# Design review of a nanobody against toxin RelG

A valine on a strand of the toxin RelG is the most distinctive residue of this site, because its backbone hydrogen-bonds directly to the backbone of the starting nanobody. Beside that strand, a helical surface mixes nonpolar side chains with lysines. All structures and binding outcomes here are model predictions, and experiments might show something different.

Target sequence: MTYAVKIASKAQKELKKVSSPYQKKIVNAIKELAVNPMPIGVKKLKGQINQYRIRVADYRVIYEVHGAEMIILVIKVGHRQSVYQR

Starting nanobody: EVQLVESGGGLVQPGGSLRLSCAASGFSFSNNVSIGWVRRAPGKGEELVAYIYAPFSPTDYADSVKGRFTISADISKNTAYLQMNSLRVEDTAVYYCAKTDGLGNYIFDHWGQGTLVTVSS

The predicted pose of the binder on its target:
């Protein structure tokens, strides 16, 4: 079984602002979470249950792993300097 | 009720082109949905030939059709398309449109009835 990966509405808006070469790299990295929700270099975020972060170039993708439902929900996408400000 | 209705199949000569359409109802392409075109040829298993996740349009193609087939989606019409160029006899198959929830999920939960494409002299 693989996870179903969904991108929350806010993260979709954030991702649409990313330039085309990096947008494709980010979407491909998100797609791979369906097979491997804990890729090399993942960081579990402190203070939040089931939230994780991966790096794609200068961008960060924050997502939740819902193991019981087999769902990965991407909640935030942003440049490393701004992903935590909003 | 989720429905997928394929159209555009038919008889075409080798080297020709066809465009298949998949009109969807009961869900929106903007809501974390992926669409696949799957074909089944006589004596062969099923082959996922093209896959798209709207709204970001990341696409995947089987090696057998890469460079010849293009999948696209029109969100305002809730319709996906498969443009098939440089058709070969080996492309003869029933073509199904299928949907799944989310990106990277290849377990399709709803299927159309299929449209026949015959490539023959």
């Amino acid at each position: 079984m693989t996870y179903a990966v969904k991108i929350a509405s806010k993260a979709q808006k954030e991702l649409k602002k990313v330039s085309s070469p990096y947008q494709k790299k980010i979407v491909n990295a998100i797609k791979e979470l369906a097979v491997n929700p804990m890729p090399i270099g993942v960081k579990k975020l402190k203070g939040q249950i089931n939230q994780y972060r991966i790096r794609v170039a200068d961008y960060r993708v924050i997502y939740e792993v819902h193991g019981a439902e087999m769902i990965i929900l991407v909640i935030k996408v942003g440049h490393r300097q701004s992903v935590y400000q909003r | 009720e989720v429905q997928l209705v394929e159209s555009g199949g038919g008889l075409v000569q080798p080297g020709g082109s066809l465009r298949l359409s998949c009109a969807a109802s009961g869900f929106s392409f903007s809501n974390n949905v992926s669409i696949g075109w799957v074909r089944r040829a006589p004596g062969k298993g099923e082959e996922l030939v093209a896959y798209i996740y709207a709204p970001f349009s990341p696409t995947d193609y089987a090696d057998s059709v890469k460079g010849r087939f293009t999948i696209s989606a029109d969100i305002s019409k809730n319709t996906a398309y498969l443009q098939m160029n440089s058709l070969r006899v080996e492309d003869t198959a029933v073509y199904y449109c299928a949907k799944t929830d989310g990106l990277g999920n290849y377990i399709f939960d709803h299927w159309g009835q299929g449209t026949l494409v015959t490539v023959s002299s």

Residues are numbered sequentially along each chain, without an antibody scheme. At the start, Leu103 in the binder's CDR3 makes that backbone bond to target Val5 and rests against target Lys31, while binder Asn105 meets target Ala4. In CDR1, Asn32 lies against target Lys6 and hydrogen-bonds to the backbone of target Ile7. CDR2 places Tyr53 on target Ile7, Pro58 on target Val27, and Phe56 among target Gln12, Leu15, Lys16 and Val27. Binder Asp60 forms a salt bridge with target Lys31.

Each binder mutant is made from, and compared with, the parent sequence, meaning the best design up to that point.

1. Proline 58 to threonine and leucine 103 to isoleucine make predicted binding stronger. Binder Thr58 sits against target Val27 as the proline does. Binder Ile103 keeps the backbone bond to target Val5 and the contact with target Lys31, and now also packs against that valine. Branching closer to the backbone may fill the space beside the strand better, though neither mutation is tested alone. Both are carried forward.

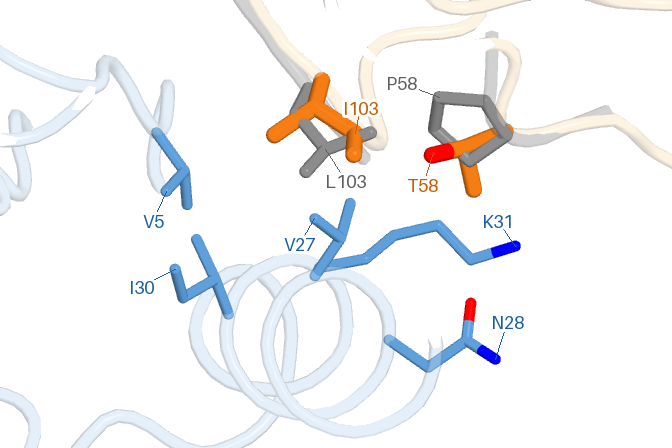
Leucine 103 to isoleucine and proline 58 to threonine, with old side chains in gray, new ones in orange, and target residues including Val5, Val27 and Lys31 in blue. Only one of the repeated predictions is pictured each time, with dashes for its possible hydrogen bonds; the text follows the consensus of the predictions, so the two can differ.

2. With asparagine 31 to aspartate and isoleucine 107 to glutamate, the mutant is predicted to bind better. Binder position 31 has no lasting target contact before or after, and position 107 goes from none to grazing target Met1 and Thr2. Elsewhere, binder Tyr106 gains a hydrogen bond to target Lys31. That bond may help, as may added negative charge near a lysine-rich surface. Both mutations join the parent sequence.

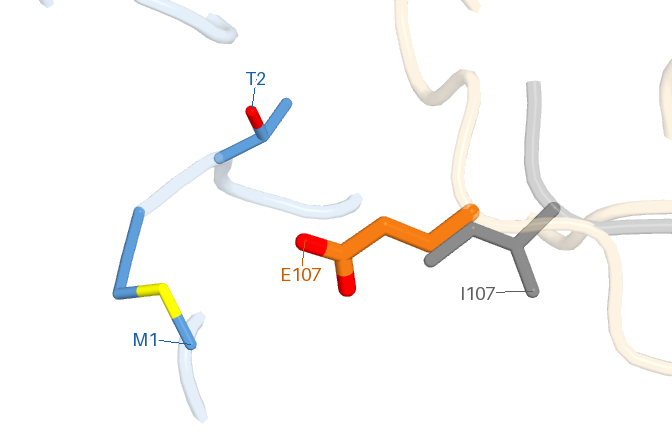
Isoleucine 107 to glutamate, beside target Met1 and Thr2.

3. Asparagine 32 to aspartate with glycine 102 to threonine gives far weaker predicted binding. In the parent sequence, Asn32 contacts target Lys6 and Ile7 and bonds to the latter's backbone, while Gly102 skims target Val5 and Lys6. The mutant cannot be placed reliably, so its contacts are unknown. Aspartate lacks asparagine's side-chain hydrogen-bond donor, and threonine may crowd the strand. Neither is kept.

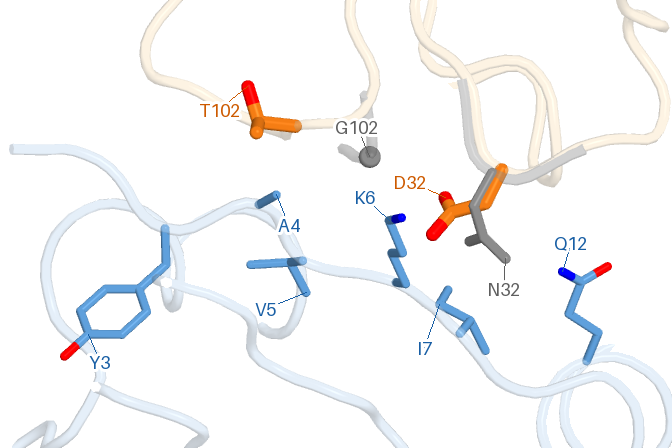
Asparagine 32 to aspartate and glycine 102 to threonine, overlaid on the parent pose near target Val5, Lys6 and Ile7.

4. Changing tyrosine 53 to leucine and isoleucine 103 to valine yields a mutant predicted to bind much worse. The parent sequence has Tyr53 against target Ile7 and Ile103 against target Val5 and Lys31, but no dependable arrangement emerges for the mutant. Both replacements are nonpolar and smaller, which suggests that reach matters at one or both positions. The parent sequence stands.

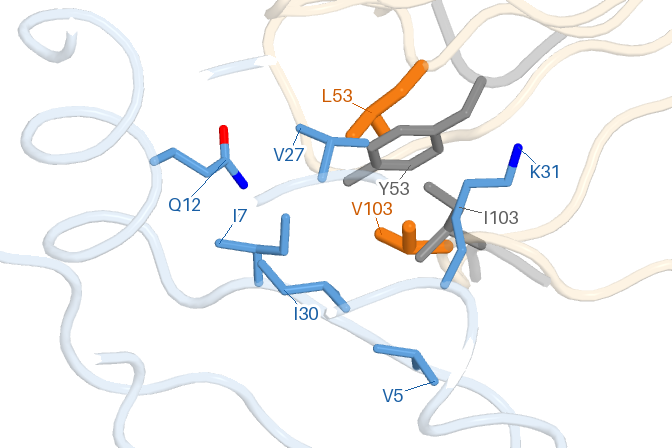
Isoleucine 103 to valine and tyrosine 53 to leucine, with target Val5, Ile7, Val27 and Lys31.

5. When asparagine 32 to aspartate is paired with tyrosine 53 to glycine, predicted binding is far weaker. Both original residues engage target Ile7, and the mutant's position on RelG is uncertain. Removing a ring and a hydrogen-bond donor together could release both the side chain and the backbone of that isoleucine. The pair is dropped.

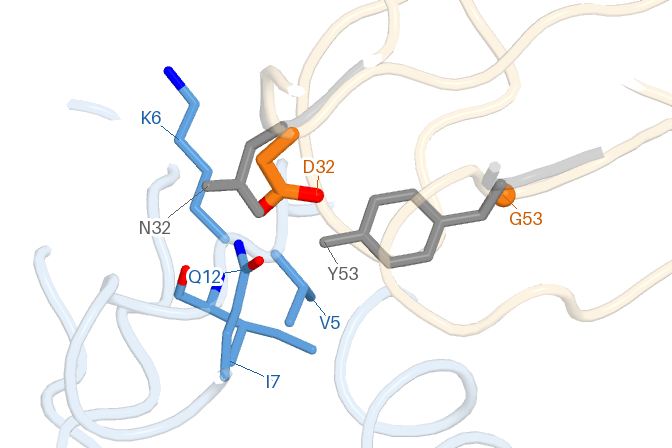
Asparagine 32 to aspartate and tyrosine 53 to glycine, superimposed on the parent pose by target Lys6, Ile7 and Gln12.

6. The mutant carrying asparagine 32 to leucine and aspartate 101 to tyrosine is predicted to bind far worse. It has no trustworthy bound model and is set aside. Leucine's side chain cannot reproduce the bond from binder Asn32 to target Ile7. Binder Asp101 only brushes target Ala4 and Lys6, but a bulky neutral ring may suit that lysine less than an acid does.

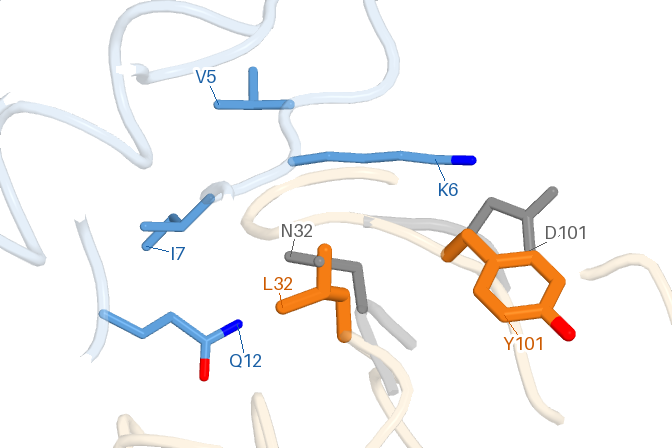
Asparagine 32 to leucine and aspartate 101 to tyrosine, laid over the parent pose with target Val5, Lys6 and Ile7.

7. Glycine 102 to glutamate and isoleucine 103 to leucine leave predicted binding much weaker. In the parent sequence, Gly102 lies close to target Val5 and Lys6, next to the backbone bond made by binder Ile103. The mutant's contacts cannot be assigned. Since leucine supports that bond in the starting design, crowding by glutamate is the likelier cause, although it is not isolated. Neither mutation is retained.

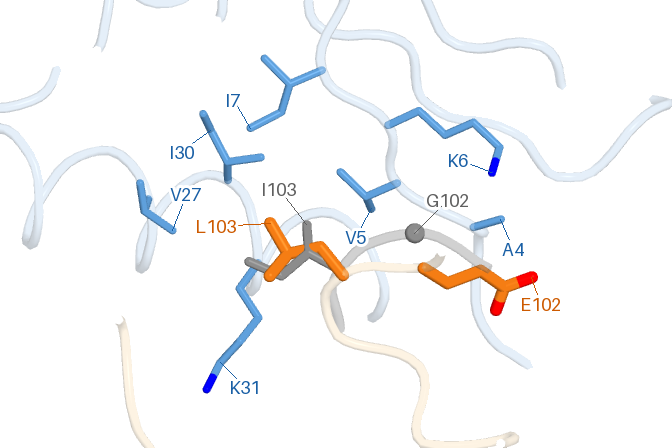
Isoleucine 103 to leucine and glycine 102 to glutamate, alongside target Val5, Lys6 and Lys31.

8. After asparagine 32 to arginine and isoleucine 103 to tyrosine, the nanobody is predicted to bind far worse. The original residues bond to the target backbone at Ile7 and Val5 respectively, whereas the mutant finds no convincing placement. Larger side chains may hold the loops too far from the strand for those bonds to form. The parent sequence is unchanged.

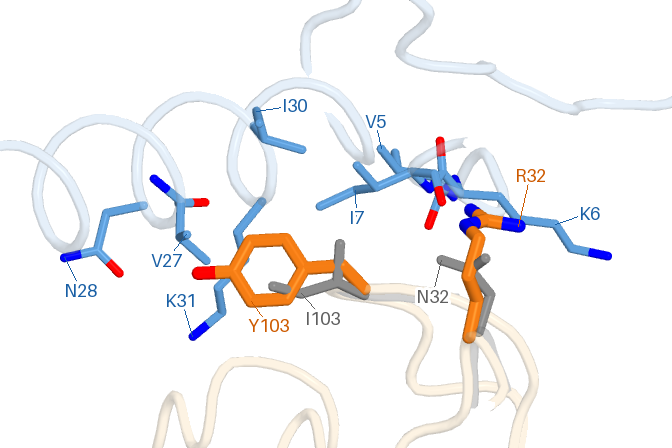
Isoleucine 103 to tyrosine and asparagine 32 to arginine, overlaid on the parent pose near target Val5, Ile7 and Lys31.

9. For serine 28 to threonine with threonine 100 to serine, predicted binding is stronger. Neither binder position holds a steady contact with RelG in either form. Each keeps its hydroxyl, with one gaining a methyl group and the other losing one. The contacts do not explain the gain. Both mutations go forward.

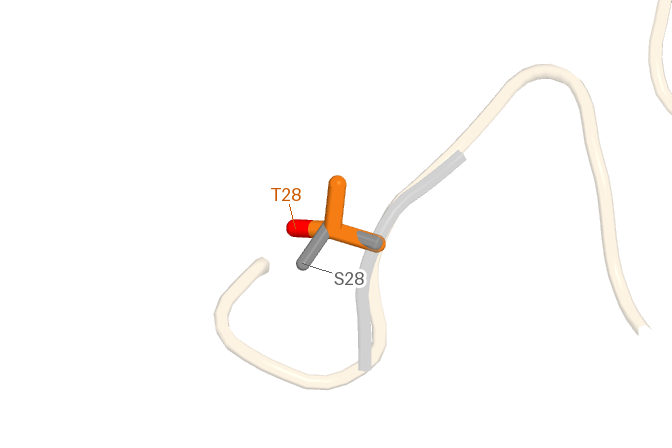
Serine 28 to threonine, with no target residue near enough to be drawn.

10. Serine 30 to asparagine and asparagine 32 to serine produce a mutant predicted to bind better. Binder position 30 still just reaches target Gln12. Binder Ser32 keeps the contact with target Lys6 and the bond to the backbone of target Ile7, but stops packing against that isoleucine. Elsewhere, binder Tyr53 gains contact with target Val27, the backbone of binder Pro55 hydrogen-bonds to target Lys16, and binder Asp101 forms a salt bridge with target Lys6. A shorter polar residue at 32 may let the loops settle closer, though the gain belongs to the pair. This becomes the parent sequence.

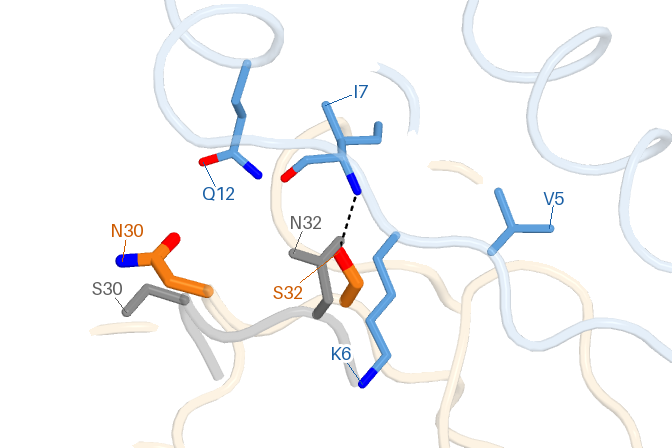
Asparagine 32 to serine and serine 30 to asparagine, with target Lys6, Ile7 and Gln12.

11. With aspartate 101 to methionine and tyrosine 106 to phenylalanine, predicted binding is far weaker. The mutations remove the charge that pairs with target Lys6 and the hydroxyl that presumably bonds to target Lys31. No reliable complex results, suggesting that at least one of these lysines needs its polar partner. Both mutations are discarded.

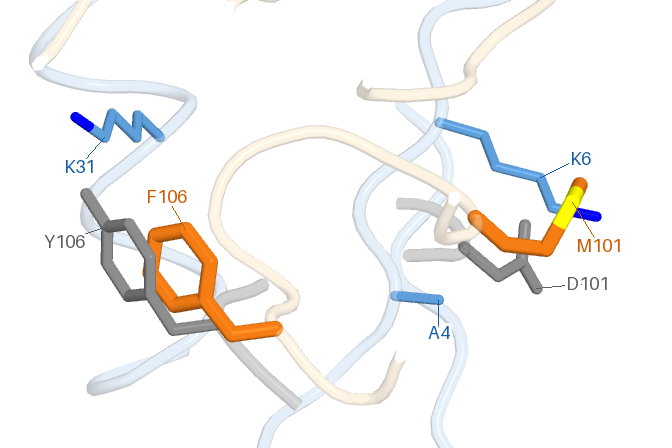
Aspartate 101 to methionine and tyrosine 106 to phenylalanine, near target Ala4, Lys6 and Lys31.

12. Combining aspartate 101 to tryptophan with isoleucine 103 to aspartate makes predicted binding much weaker. The new contacts are undetermined, but tryptophan cannot keep the salt bridge to target Lys6. Binder Ile103 lies against target Val5, Ile7 and Lys31, and burying a charge in that largely nonpolar spot is probably costly despite the nearby lysine. The parent sequence stays.

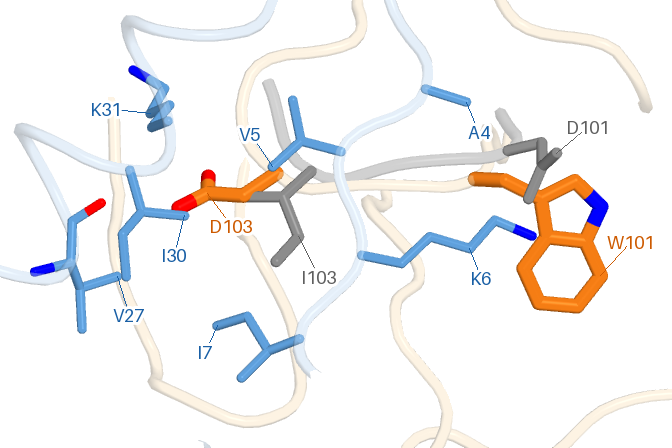
Isoleucine 103 to aspartate and aspartate 101 to tryptophan, superimposed on the parent pose by target Val5, Lys6, Ile7 and Lys31.

13. A mutant with serine 32 to alanine and aspartate 101 to methionine is predicted to bind far worse. It has no well-defined binding position and is not kept. Alanine lacks the hydroxyl available to bond with the backbone of target Ile7, and methionine offers target Lys6 no opposite charge. Either loss could loosen the hold on the strand.

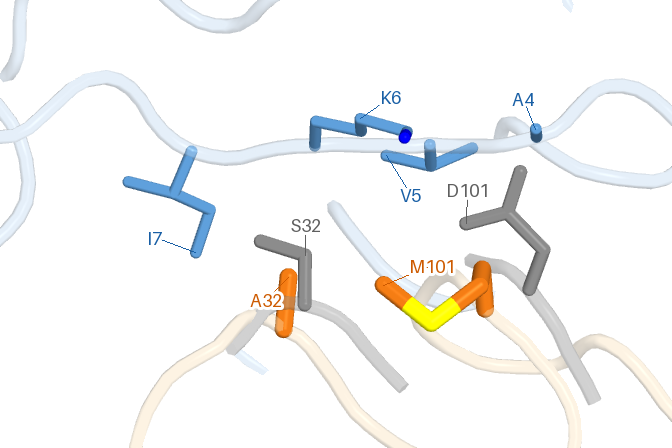
Serine 32 to alanine and aspartate 101 to methionine, laid over the parent pose beside target Lys6 and Ile7.

14. Tyrosine 51 to tryptophan plus proline 55 to leucine gives much weaker predicted binding. In the parent sequence, Tyr51 leans on target Lys31 and the Pro55 backbone bonds to target Lys16. The mutant's model is too uncertain to read. Proline's rigidity may shape CDR2 for that bond, or the wider ring at 51 may not fit. Neither mutation goes forward.

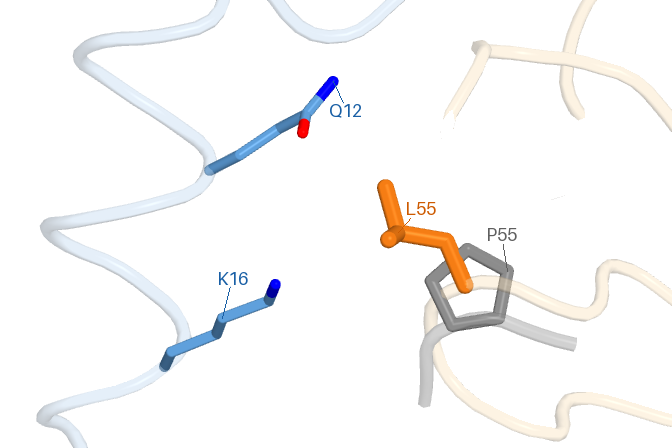
Proline 55 to leucine, with target Gln12 and Lys16.

15. Given isoleucine 103 to tyrosine and glutamate 107 to asparagine, the nanobody is predicted to bind much worse. Binder Tyr103 keeps the backbone bond and the packing at target Val5 and Lys31 but loses target Ile7, and position 107 loses its light touch on target Thr2. The binder shifts, so that its Tyr51 leaves target Lys31 and its Tyr53 leaves target Ile7 and Val27. New contacts from binder Asn30 and Pro55 to target Gln12, and from binder Phe56 to target Ile7, apparently do not compensate. The large ring plausibly drives the shift, though the lost charge may also count. The parent sequence is retained.

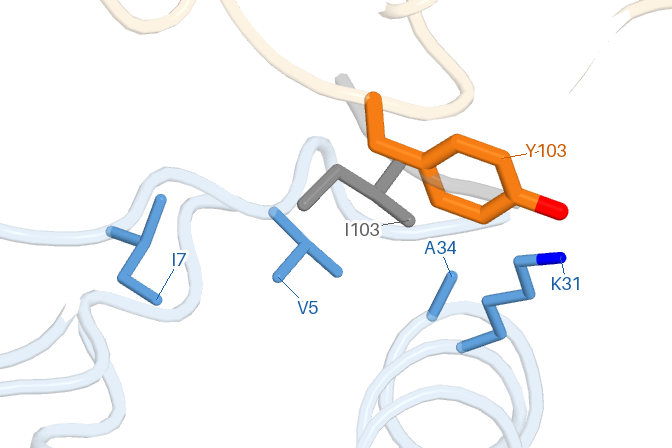
Isoleucine 103 to tyrosine, among target Val5, Ile7, Lys31 and Ala34.

16. Asparagine 30 to arginine and phenylalanine 56 to leucine make predicted binding far weaker. Binder position 30 grazes target Gln12 either way. Binder Phe56 nestles among target Gln12, Leu15, Lys16, Gln23 and Val27, whereas leucine only skims most of that patch and target Ile7. Binder Tyr51 and Tyr53 also lose their packing, although binder Asp101 gains some against target Lys6. These changes suggest that leucine underfills the helical surface, without excluding an effect of the arginine. The mutant is dropped.

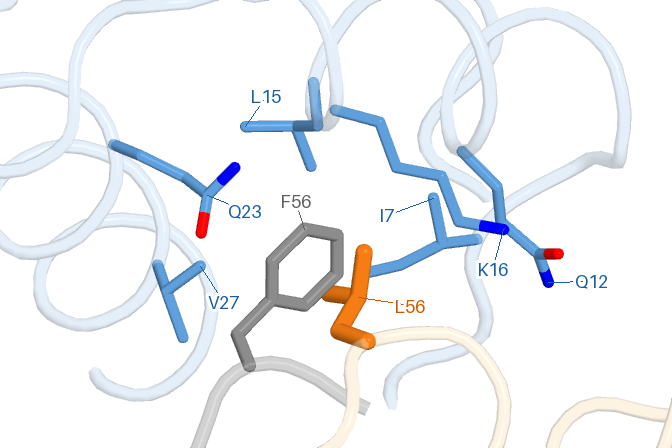
Phenylalanine 56 to leucine, facing target Gln12, Leu15, Lys16, Gln23 and Val27.

17. When proline 55 to threonine accompanies phenylalanine 56 to threonine, the mutant is predicted to bind far worse. With no credible bound structure, the fate of the backbone bond to target Lys16 is unknown. Threonine is probably too small and polar to replace the ring against target Leu15 and Val27, and losing proline may slacken the loop. Neither mutation is adopted.

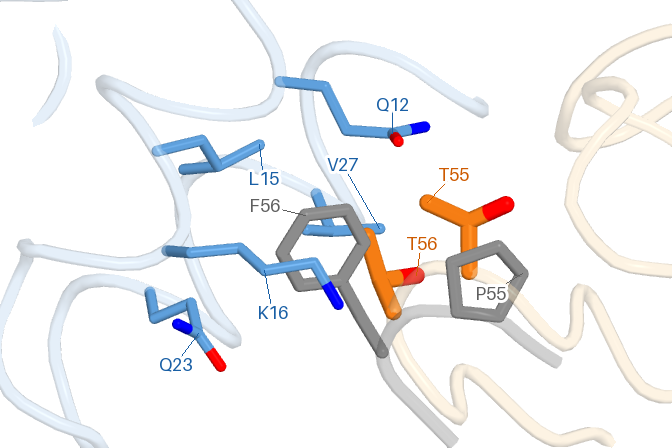
Phenylalanine 56 to threonine and proline 55 to threonine, overlaid on the parent pose near target Leu15, Lys16 and Val27.

18. With serine 32 to threonine and phenylalanine 56 to tyrosine, predicted binding is much weaker. Although both mutations are conservative, the mutant cannot be confidently positioned. An extra methyl may disturb the approach to target Lys6 and Ile7, or the added hydroxyl may lack room or a partner near target Leu15 and Val27. The parent sequence stands.

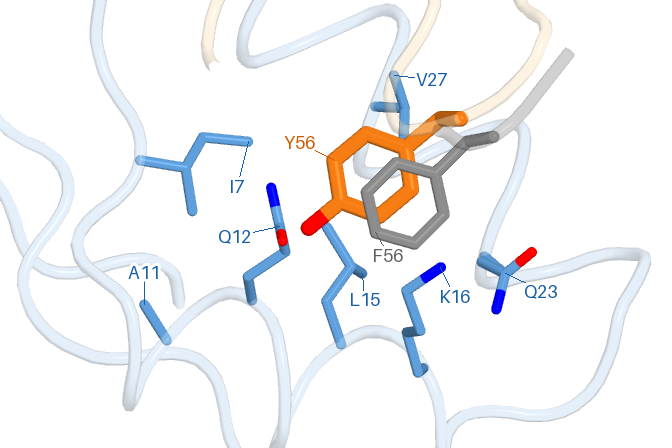
Phenylalanine 56 to tyrosine, with target Gln12, Leu15, Lys16, Gln23 and Val27.

The best design overall is mutant 10, which also carries the mutations of mutants 1, 2 and 9. It is predicted to bind far better than the starting nanobody, and its interface is modelled with moderate confidence.

Final nanobody: EVQLVESGGGLVQPGGSLRLSCAASGFTFNDSVSIGWVRRAPGKGEELVAYIYAPFSTTDYADSVKGRFTISADISKNTAYLQMNSLRVEDTAVYYCAKSDGIGNYEFDHWGQGTLVTVSS

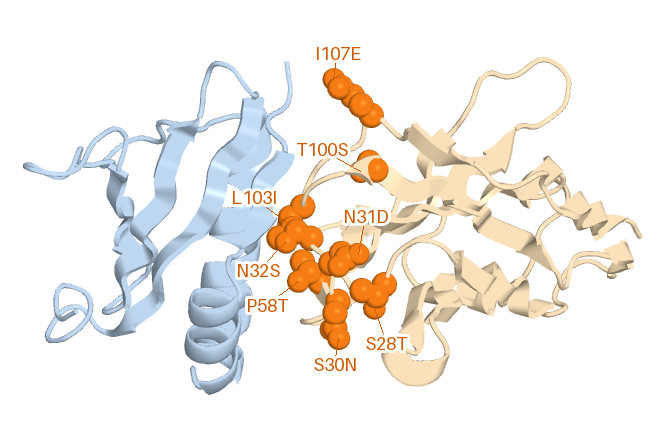
The whole final complex, with RelG in pale blue, the nanobody in pale orange, and side chains that differ from the start as orange spheres.

Along the RelG strand, the predictions favor hydrogen bonds to the backbone, supported by closely fitted side chains. Binder position 103 suits isoleucine, which bonds through its backbone to target Val5 and packs against target Val5, Ile7 and Lys31. Binder position 32 suits a small hydrogen-bond donor, serine or asparagine, directed at the backbone of target Ile7.

Over the helical surface, they favor aromatic rings: binder Phe56 against target Leu15, Val27 and their neighbors, and binder Tyr53 spanning target Ile7 and Val27 while bonding to target Gln12. They also favor polar partners for the lysines, with binder Asp101 at target Lys6, the binder Pro55 backbone at target Lys16, and binder Tyr106 at target Lys31, against which binder Tyr51 also rests.

Because every mutant carries two mutations, the preference at any single position is an inference. Within that limit, the predictions argue against bulk or loss of the donor at binder position 32, smaller residues at 53 or 56, loss of the acid at 101, a side chain at 102, and a smaller, charged or aromatic residue at 103. Even threonine at 32 and tyrosine at 56 warrant caution, since the modelled site appears to demand the size of a side chain as closely as its chemistry.